Side-chain preferences of a nanobody modelled against a rhodanese domain

A tyrosine on a loop of a rhodanese domain-containing protein from Cytophagales lies at the centre of the site examined here, beside a second tyrosine and among helices rich in lysine and arginine. The binder is a nanobody of 116 residues. Every structure and every effect on binding comes from a model that predicts the complex and assesses its interface, and none is measured.

Target sequence: MSVDATTFDQELKKNRHKGRIILDVRTSREVARGKIPGATVIDYYKRGFKQKLAQLDKNRPIFIYCAAGVRSLWAMRKMKKMGFRYVFNLKYGFEDWRKKNYPFTKPKQ

Starting nanobody: QVQLVESGGGLVQPGGRLRLSCAASGFIPDPELYQWYRQSPGTERELVAAIFSGTPASDYGDSVKGRFTISRDNAKTTVYLEMNSLKPEDTATYYCSAMVFDDDYWGRGTQVTVSS

Modelled complex:
Amino acid sequence: MSVDATTFDQELKKNRHKGRIILDVRTSREVARGKIPGATVIDYYKRGFKQKLAQLDKNRPIFIYCAAGVRSLWAMRKMKKMGFRYVFNLKYGFEDWRKKNYPFTKPKQ
Amino acid sequence: QVQLVESGGGLVQPGGRLRLSCAASGFIPDPELYQWYRQSPGTERELVAAIFSGTPASDYGDSVKGRFTISRDNAKTTVYLEMNSLKPEDTATYYCSAMVFDDDYWGRGTQVTVSS
């Protein structure tokens, strides 16, 4: 389900101890500028994207995002068809998340 | 088997323009995404452009933003790449792909050479 940053943050906290996976589907260049703390990166545009998703446990809550919410929306639809039970999409992406001062890691230091 | 076929490549001078086309040899069921990639010898494939189904949303590699435009002709299931202000660094083989739920379709590529 696609949710705004406030709801995404709330659901992250609710699922802190449920083996949640935070999934960043952006490019490596985008990720180098910062990501949500603890995010696993699987680039949506790279070959084998579905096969990499298939390695994830489908019973764990998935918190998926990209830069603006378009890539991650399509990725969430794909994951639901694959049998992932709990998928949250950050509706307006990392750009909105950062603008609203939610936590993110800084680029390499 | 359905294949994607790229066309429109060739030799062009710096500052020039080309239009690449990508057409399917048969039916592709409900593609999620069409993409253009490029690759020069000795390098990894690089995303050039992507266009999503059902929305006007598109995305571009940083090196081509503002110079290249991806578009789609829904009537013919054809995807285009308009390339303007071409530079020698744009010299590469350009590949088209279509992502569907179960698999991806790929083209064999078309060569673009930017040289005086």
């Amino acid at each position: 389900m696609s949710v705004d940053a406030t709801t995404f943050d709330q659901e992250l906290k609710k699922n802190r101890h449920k083996g949640r996976i935070i999934l960043d589907v952006r490019t490596s260049r985008e990720v180098a500028r910062g990501k949500i703390p603890g995010a696993t990166v699987i680039d949506y545009y790279k070959r084998g994207f579905k096969q990499k998703l298939a390695q994830l446990d489908k019973n764990r809550p998935i918190f998926i995002y990209c830069a603006a919410g378009v890539r991650s929306l399509w990725a969430m639809r794909k994951m639901k068809k694959m049998g992932f039970r709990y998928v949250f999409n950050l509706k307006y992406g990392f750009e909105d998340w950062r603008k609203k001062n939610y936590p993110f890691t800084k680029p390499k230091q | 088997q359905v294949q994607l076929v790229e066309s429109g490549g060739g030799l062009v001078q710096p500052g020039g323009r080309l239009r690449l086309s990508c057409a399917a040899s048969g039916f592709i069921p409900d593609p999620e995404l069409y993409q253009w990639y490029r690759q020069s010898p000795g390098t990894e494939r690089e995303l050039v452009a992507a266009i999503f189904s059902g929305t006007p949303a598109s995305d571009y590699g940083d090196s081509v933003k503002g110079r290249f435009t991806i578009s789609r002709d829904n009537a013919k299931t054809t995807v285009y790449l308009e390339m303007n202000s071409l530079k020698p660094e744009d010299t590469a083989t350009y590949y088209c792909s279509a992502m569907v739920f179960d698999d991806d379709y790929w083209g064999r590529g078309t060569q673009v050479t930017v040289s005086s």

Residues are numbered sequentially along each chain, without an antibody numbering scheme. The central tyrosine is target Tyr45, initially surrounded by binder Leu33, Tyr37, Leu47, Ala50, Phe52 and Asp59. Each variant makes one change to the best design so far, called the template, and is compared with it.

With Met99→Leu in the binder's CDR3, predicted affinity decreases. Both side chains only graze target Tyr44 and Lys78, so their own contacts do not explain the result. Binder Leu33 does lose its packing on target Tyr45, suggesting that the branched leucine may disturb its neighbours.

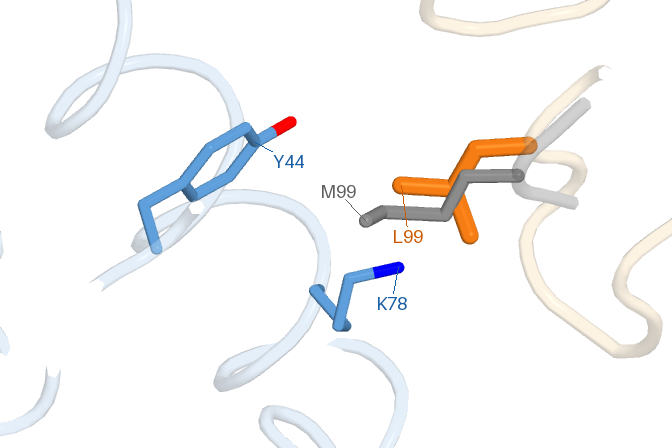
Binder Met99→Leu near target Tyr44 and Lys78, with the old side chain in gray, the new one in orange and target residues in blue. These views use one predicted model apiece and draw its polar contacts as dashes; the discussion ignores those that don't recur across predictions.

Glu32→His, in CDR1, is expected to hurt. The glutamate lies against target Trp74 and forms a salt bridge with target Lys78, whereas the histidine variant cannot be placed with confidence. A mostly neutral imidazole is probably a poor substitute for a carboxylate facing a lysine.

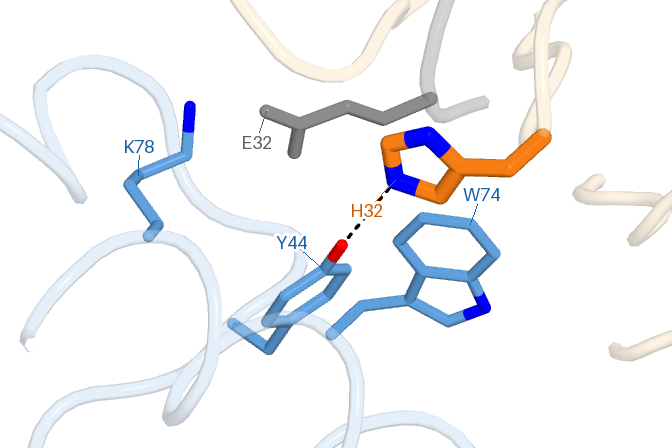
Binder Glu32→His with target Tyr44, Trp74 and Lys78.

Val100→Ser, in CDR3, is predicted to be beneficial and enters the template. The valine hardly reaches target Lys78, but the serine hydrogen-bonds to it through the binder backbone, and binder Asp104 gains a hydrogen bond to the backbone of target Gly48. Since the bond to Lys78 uses the main chain, the small, unbranched serine may act by letting the loop settle closer.

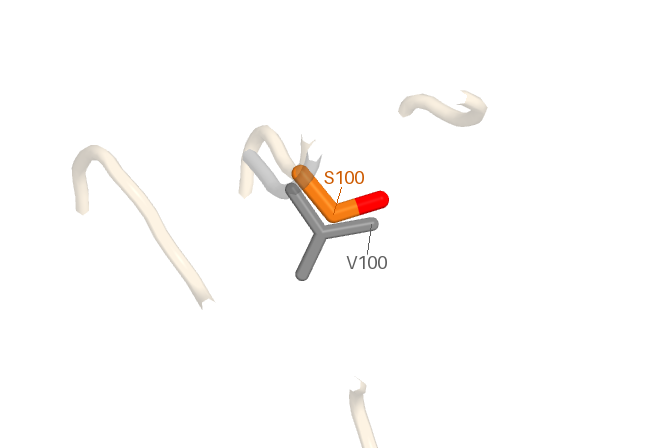
Binder Val100→Ser, with no target residue near enough to be drawn.

For Phe52→Tyr in CDR2, predicted affinity decreases sharply. The phenylalanine packs among target Tyr44, Tyr45, Val70, Arg71 and Trp74. Tyrosine retains the contacts with Val70, Arg71 and Trp74 and hydrogen-bonds to Tyr45, but no longer packs on either target tyrosine. The new bond apparently cannot compensate for fitting a hydroxyl into this largely nonpolar pocket.

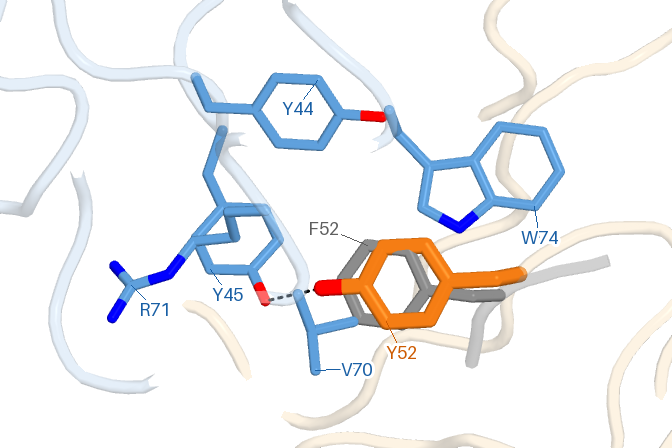
Binder Phe52→Tyr with target Tyr44, Tyr45, Val70, Arg71 and Trp74.

The CDR3 variant Asp104→Tyr ranks better and becomes the template. In place of the aspartate's hydrogen bond to the backbone of target Gly48, the tyrosine bonds to the backbone of target Tyr45 and rests on target Lys46 and Arg47. Elsewhere, binder Asp59 gains a salt bridge with target Arg71, while binder Phe101 loses its backbone hydrogen bond to target Lys50. An acid might seem the natural partner for this basic loop, but lysine and arginine also have long aliphatic stems, which an aromatic ring can plausibly cover to greater advantage.

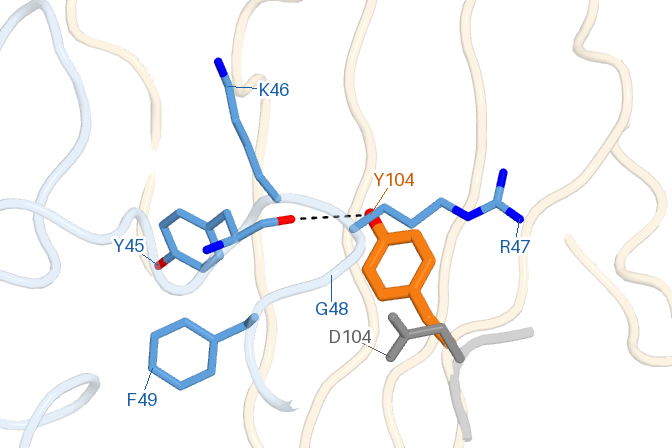
Binder Asp104→Tyr with target Tyr45, Lys46, Arg47, Gly48 and Phe49.

Phe52→Trp is predicted to be strongly deleterious. The phenylalanine's fit between the target tyrosines and the helix bearing Val70, Arg71 and Trp74 gives way to an uncertain binding geometry. The larger indole may simply exceed the space available.

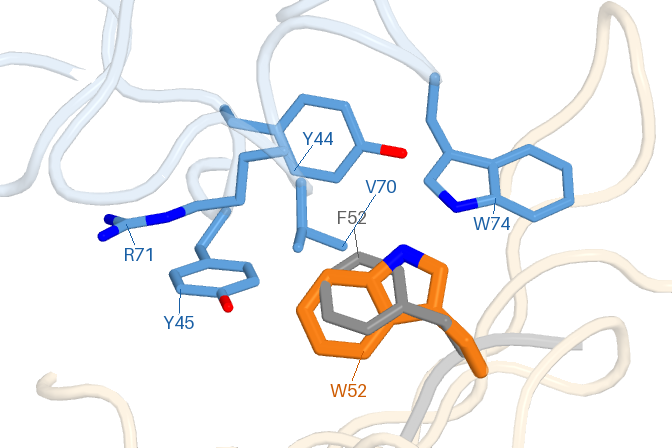
Binder Phe52→Trp with target Tyr44, Tyr45, Val70, Arg71 and Trp74.

Shortening the CDR1 acid, Glu32→Asp, brings a large decrease in predicted affinity. In this template the glutamate hydrogen-bonds to target Tyr44 as well as contacting Trp74 and Lys78, and the aspartate variant has no reliable placement. Because the charge is conserved, the reach of the extra methylene appears to matter too.

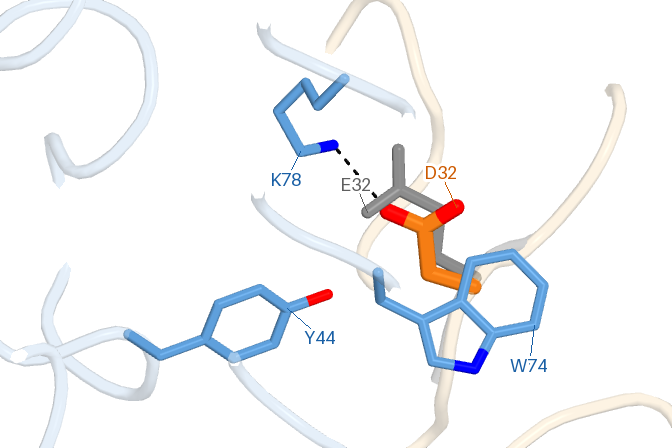
Binder Glu32→Asp with target Tyr44, Trp74 and Lys78.

Phe52→Gly ranks far worse. It removes the ring that fills the pocket beside target Tyr45 and Trp74, and no dependable complex is obtained. An empty pocket and a more flexible CDR2 are both possible causes, so reducing bulk seems no more acceptable here than adding it.

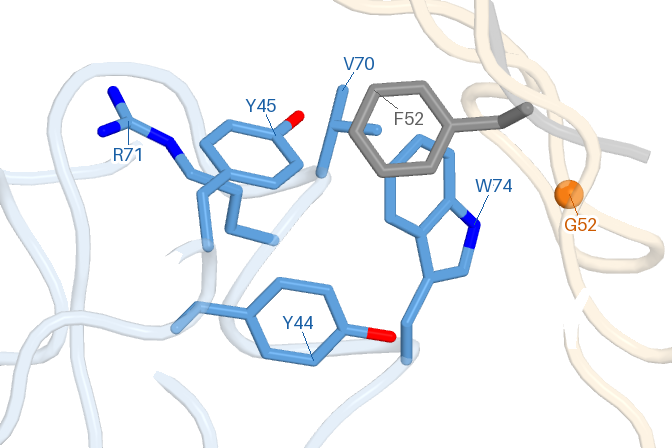
Binder Phe52→Gly with target Tyr44, Tyr45, Val70, Arg71 and Trp74.

In CDR3, Phe101→Ser is expected to hurt considerably. The phenylalanine lies across target Lys50, Lys78, Lys81 and Met82, and its backbone hydrogen-bonds to Lys78. Serine keeps that bond but none of the packing, and binder Ser100 loses its own bond to Lys78. Despite its charge, this patch seems to need a hydrophobic group against the methionine and the lysine stems.

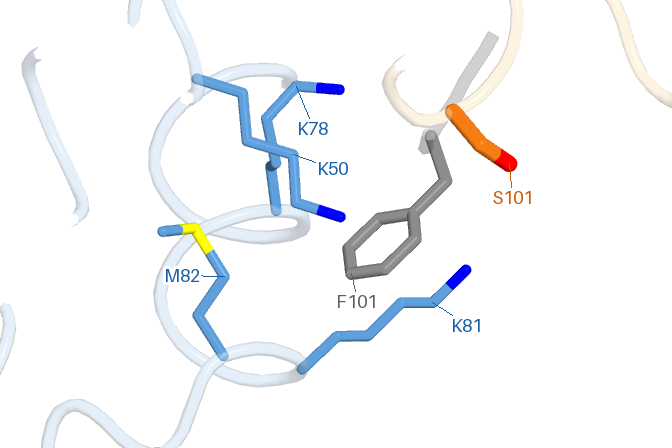
Binder Phe101→Ser with target Lys50, Lys78, Lys81 and Met82.

When Glu32→Tyr is introduced, predicted affinity falls steeply. The model finds no convincing arrangement to replace the glutamate's contacts with target Tyr44, Trp74 and Lys78. A ring could in principle stack on the tryptophan, but the histidine, aspartate and tyrosine variants together suggest a need for both negative charge and glutamate's length.

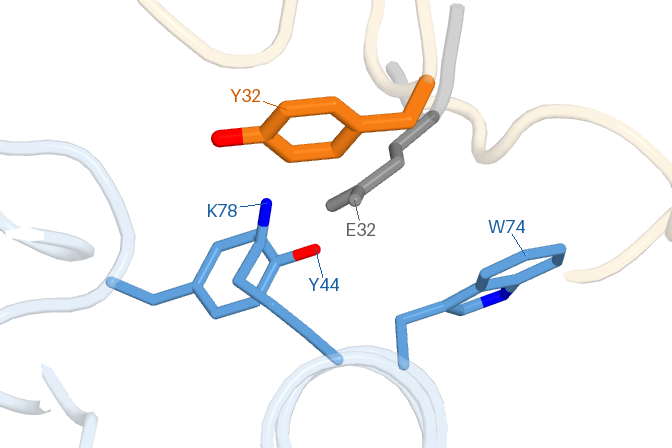
Binder Glu32→Tyr with target Tyr44, Trp74 and Lys78.

Ser53→Asn, in CDR2, is predicted to be neutral, and the template stands. The asparagine packs on target Trp74, which the serine only brushes, but binder Phe52 loses its packing on target Tyr44. The gain and the loss may roughly cancel.

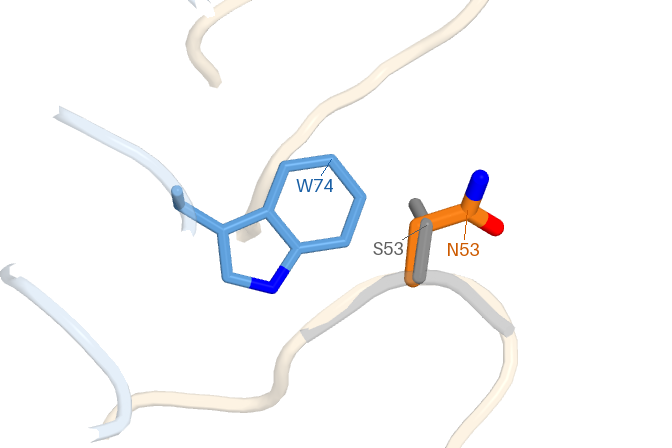
Binder Ser53→Asn with target Trp74.

At the same position, Ser53→Pro increases predicted affinity and is carried forward. Proline makes as little contact with target Trp74 as serine does, and the differences lie elsewhere. Binder Thr55 now packs on Trp74 and binder Glu46 forms a salt bridge with target Arg29, although binder Phe52 loses its packing on target Tyr45. Proline restricts the backbone, so it may help by shaping CDR2, whereas the added direct contact of asparagine brings no net gain.

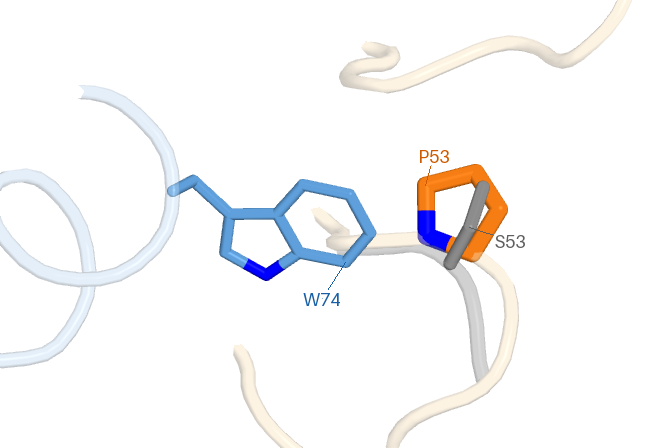
Binder Ser53→Pro with target Trp74.

Ser100→Lys ranks far below the template. The serine's backbone hydrogen-bonds to target Lys78, while the lysine variant yields no trustworthy pose. A long, positive side chain is probably unwelcome so near the target's own lysines.

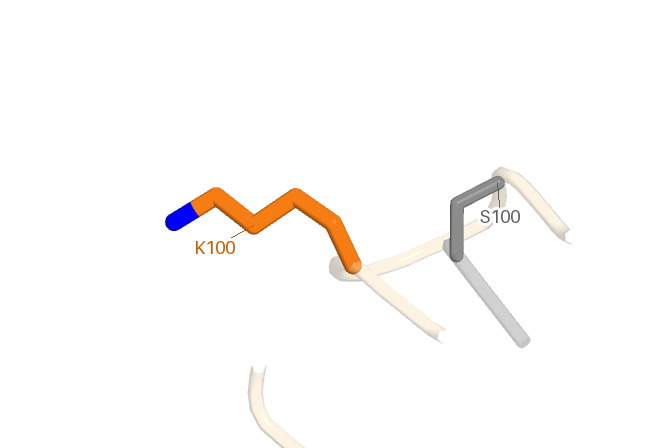
Binder Ser100→Lys, with no target residue near enough to be drawn.

Phe52→Tyr, now made in the template containing Tyr104 and Pro53, is again predicted to be highly deleterious. Here the phenylalanine packs on target Tyr44, Val70, Arg71 and Trp74, and with tyrosine the docking becomes uncertain altogether. Seen in both backgrounds, the intolerance of the hydroxyl appears to belong to the pocket itself.

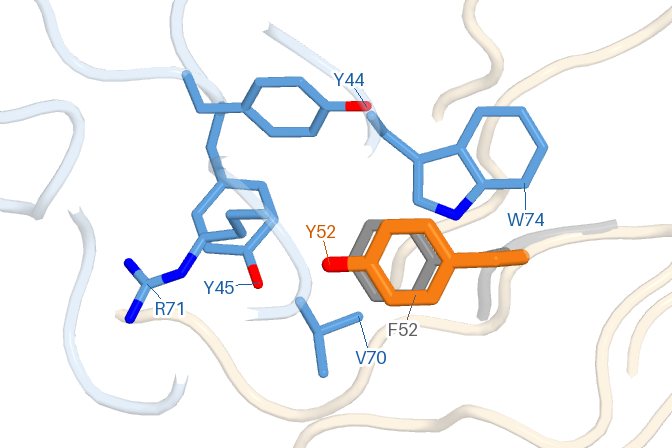
Binder Phe52→Tyr with target Tyr44, Tyr45, Val70, Arg71 and Trp74.

Leu33→Phe, in CDR1, is expected to help and joins the template. Both residues pack on target Tyr44 and Tyr45, but a flat aromatic ring may match them more closely. Around it, binder Glu32 regains its hydrogen bond to Tyr44, binder Phe52 trades packing on Tyr44 for Tyr45, and binder Glu46 loses its salt bridge with target Arg29. The benefit may therefore reflect a rearrangement of the whole aromatic cluster.

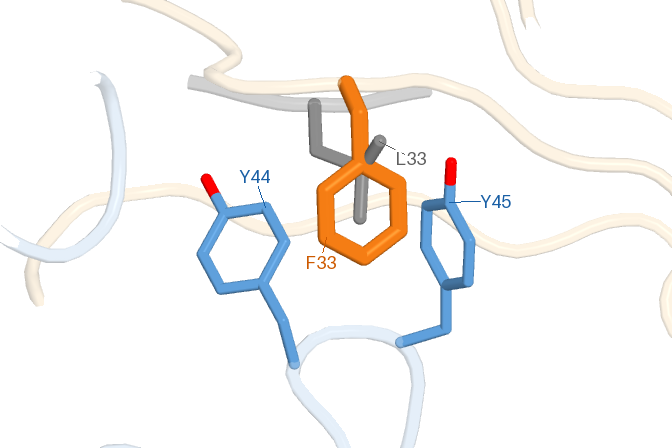
Binder Leu33→Phe with target Tyr44 and Tyr45.

With Ala50→Ile in CDR2, predicted affinity decreases greatly. The alanine's methyl group sits against target Tyr45, and the isoleucine variant is not confidently docked. The bulkier, branched side chain probably takes up room that the tyrosine needs.

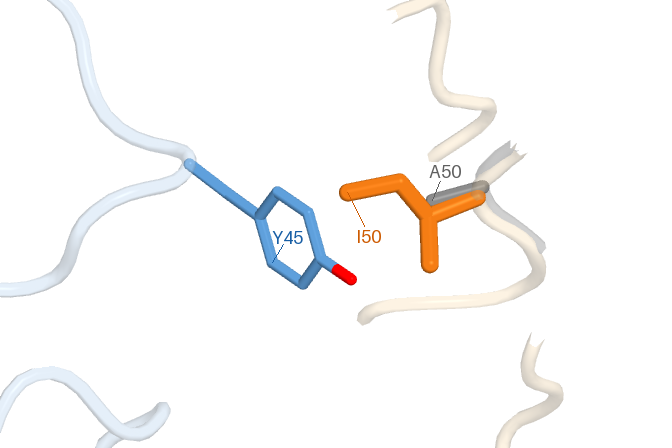
Binder Ala50→Ile with target Tyr45, the variant being laid onto the template's pose.

Ser100→Arg ranks worse. The arginine makes no consistent contact with the target, so the backbone hydrogen bond to Lys78 is gone. Binder Phe101 also loses its packing on target Met82, and a restored salt bridge between binder Glu46 and target Arg29 evidently does not make up for this. The valine, lysine and arginine results all fit the inference that this loop sits best with a small, uncharged residue at position 100.

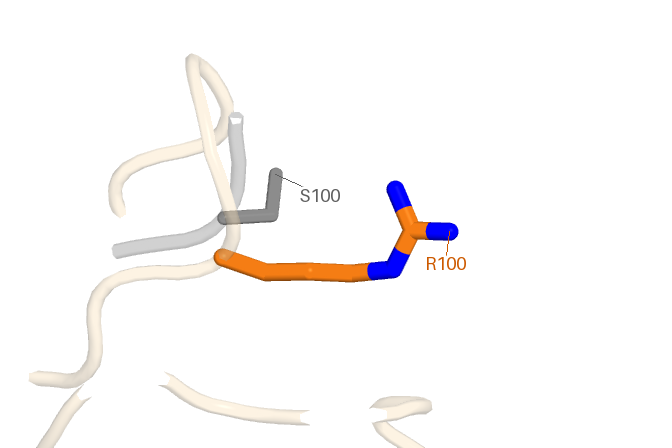
Binder Ser100→Arg, with no target residue near enough to be drawn.

The best design overall combines Val100→Ser, Asp104→Tyr, Ser53→Pro and Leu33→Phe. It ranks far better than the starting nanobody, and its interface is predicted with confidence.

Final nanobody: QVQLVESGGGLVQPGGRLRLSCAASGFIPDPEFYQWYRQSPGTERELVAAIFPGTPASDYGDSVKGRFTISRDNAKTTVYLEMNSLKPEDTATYYCSAMSFDDYYWGRGTQVTVSS

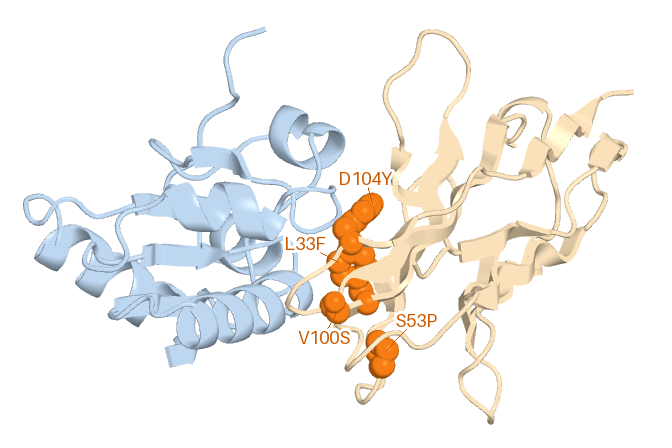
The final complex, with the target in pale blue, the binder in pale orange and the side chains that differ from the start as orange spheres.

The predictions favor a binder that closely encloses target Tyr44 and Tyr45, with phenylalanine at binder position 33 and a small alanine at 50. Binder position 52, which also meets target Val70, Arg71 and Trp74, prefers phenylalanine to every alternative tried. Around target Lys78, the favored residues are a glutamate at binder position 32 for the salt bridge, a serine at 100 for the backbone hydrogen bond, and a phenylalanine at 101 to cover the nearby lysine stems and Met82. A tyrosine at binder position 104 suits target Lys46 and Arg47, and a proline at 53 appears to support CDR2 indirectly. Binder Asp59, Asp62 and Asp102 pair with target Arg71, Arg33 and Lys50, respectively, although their importance is untested.

The same predictions argue against changing the size or polarity of binder Phe52, crowding position 50, shortening or neutralizing Glu32, removing the ring at 101, placing a positive charge at 100, or exchanging Met99 for leucine. Basic as this surface is, it appears to reward well-fitted aromatic rings as well as carefully placed acids.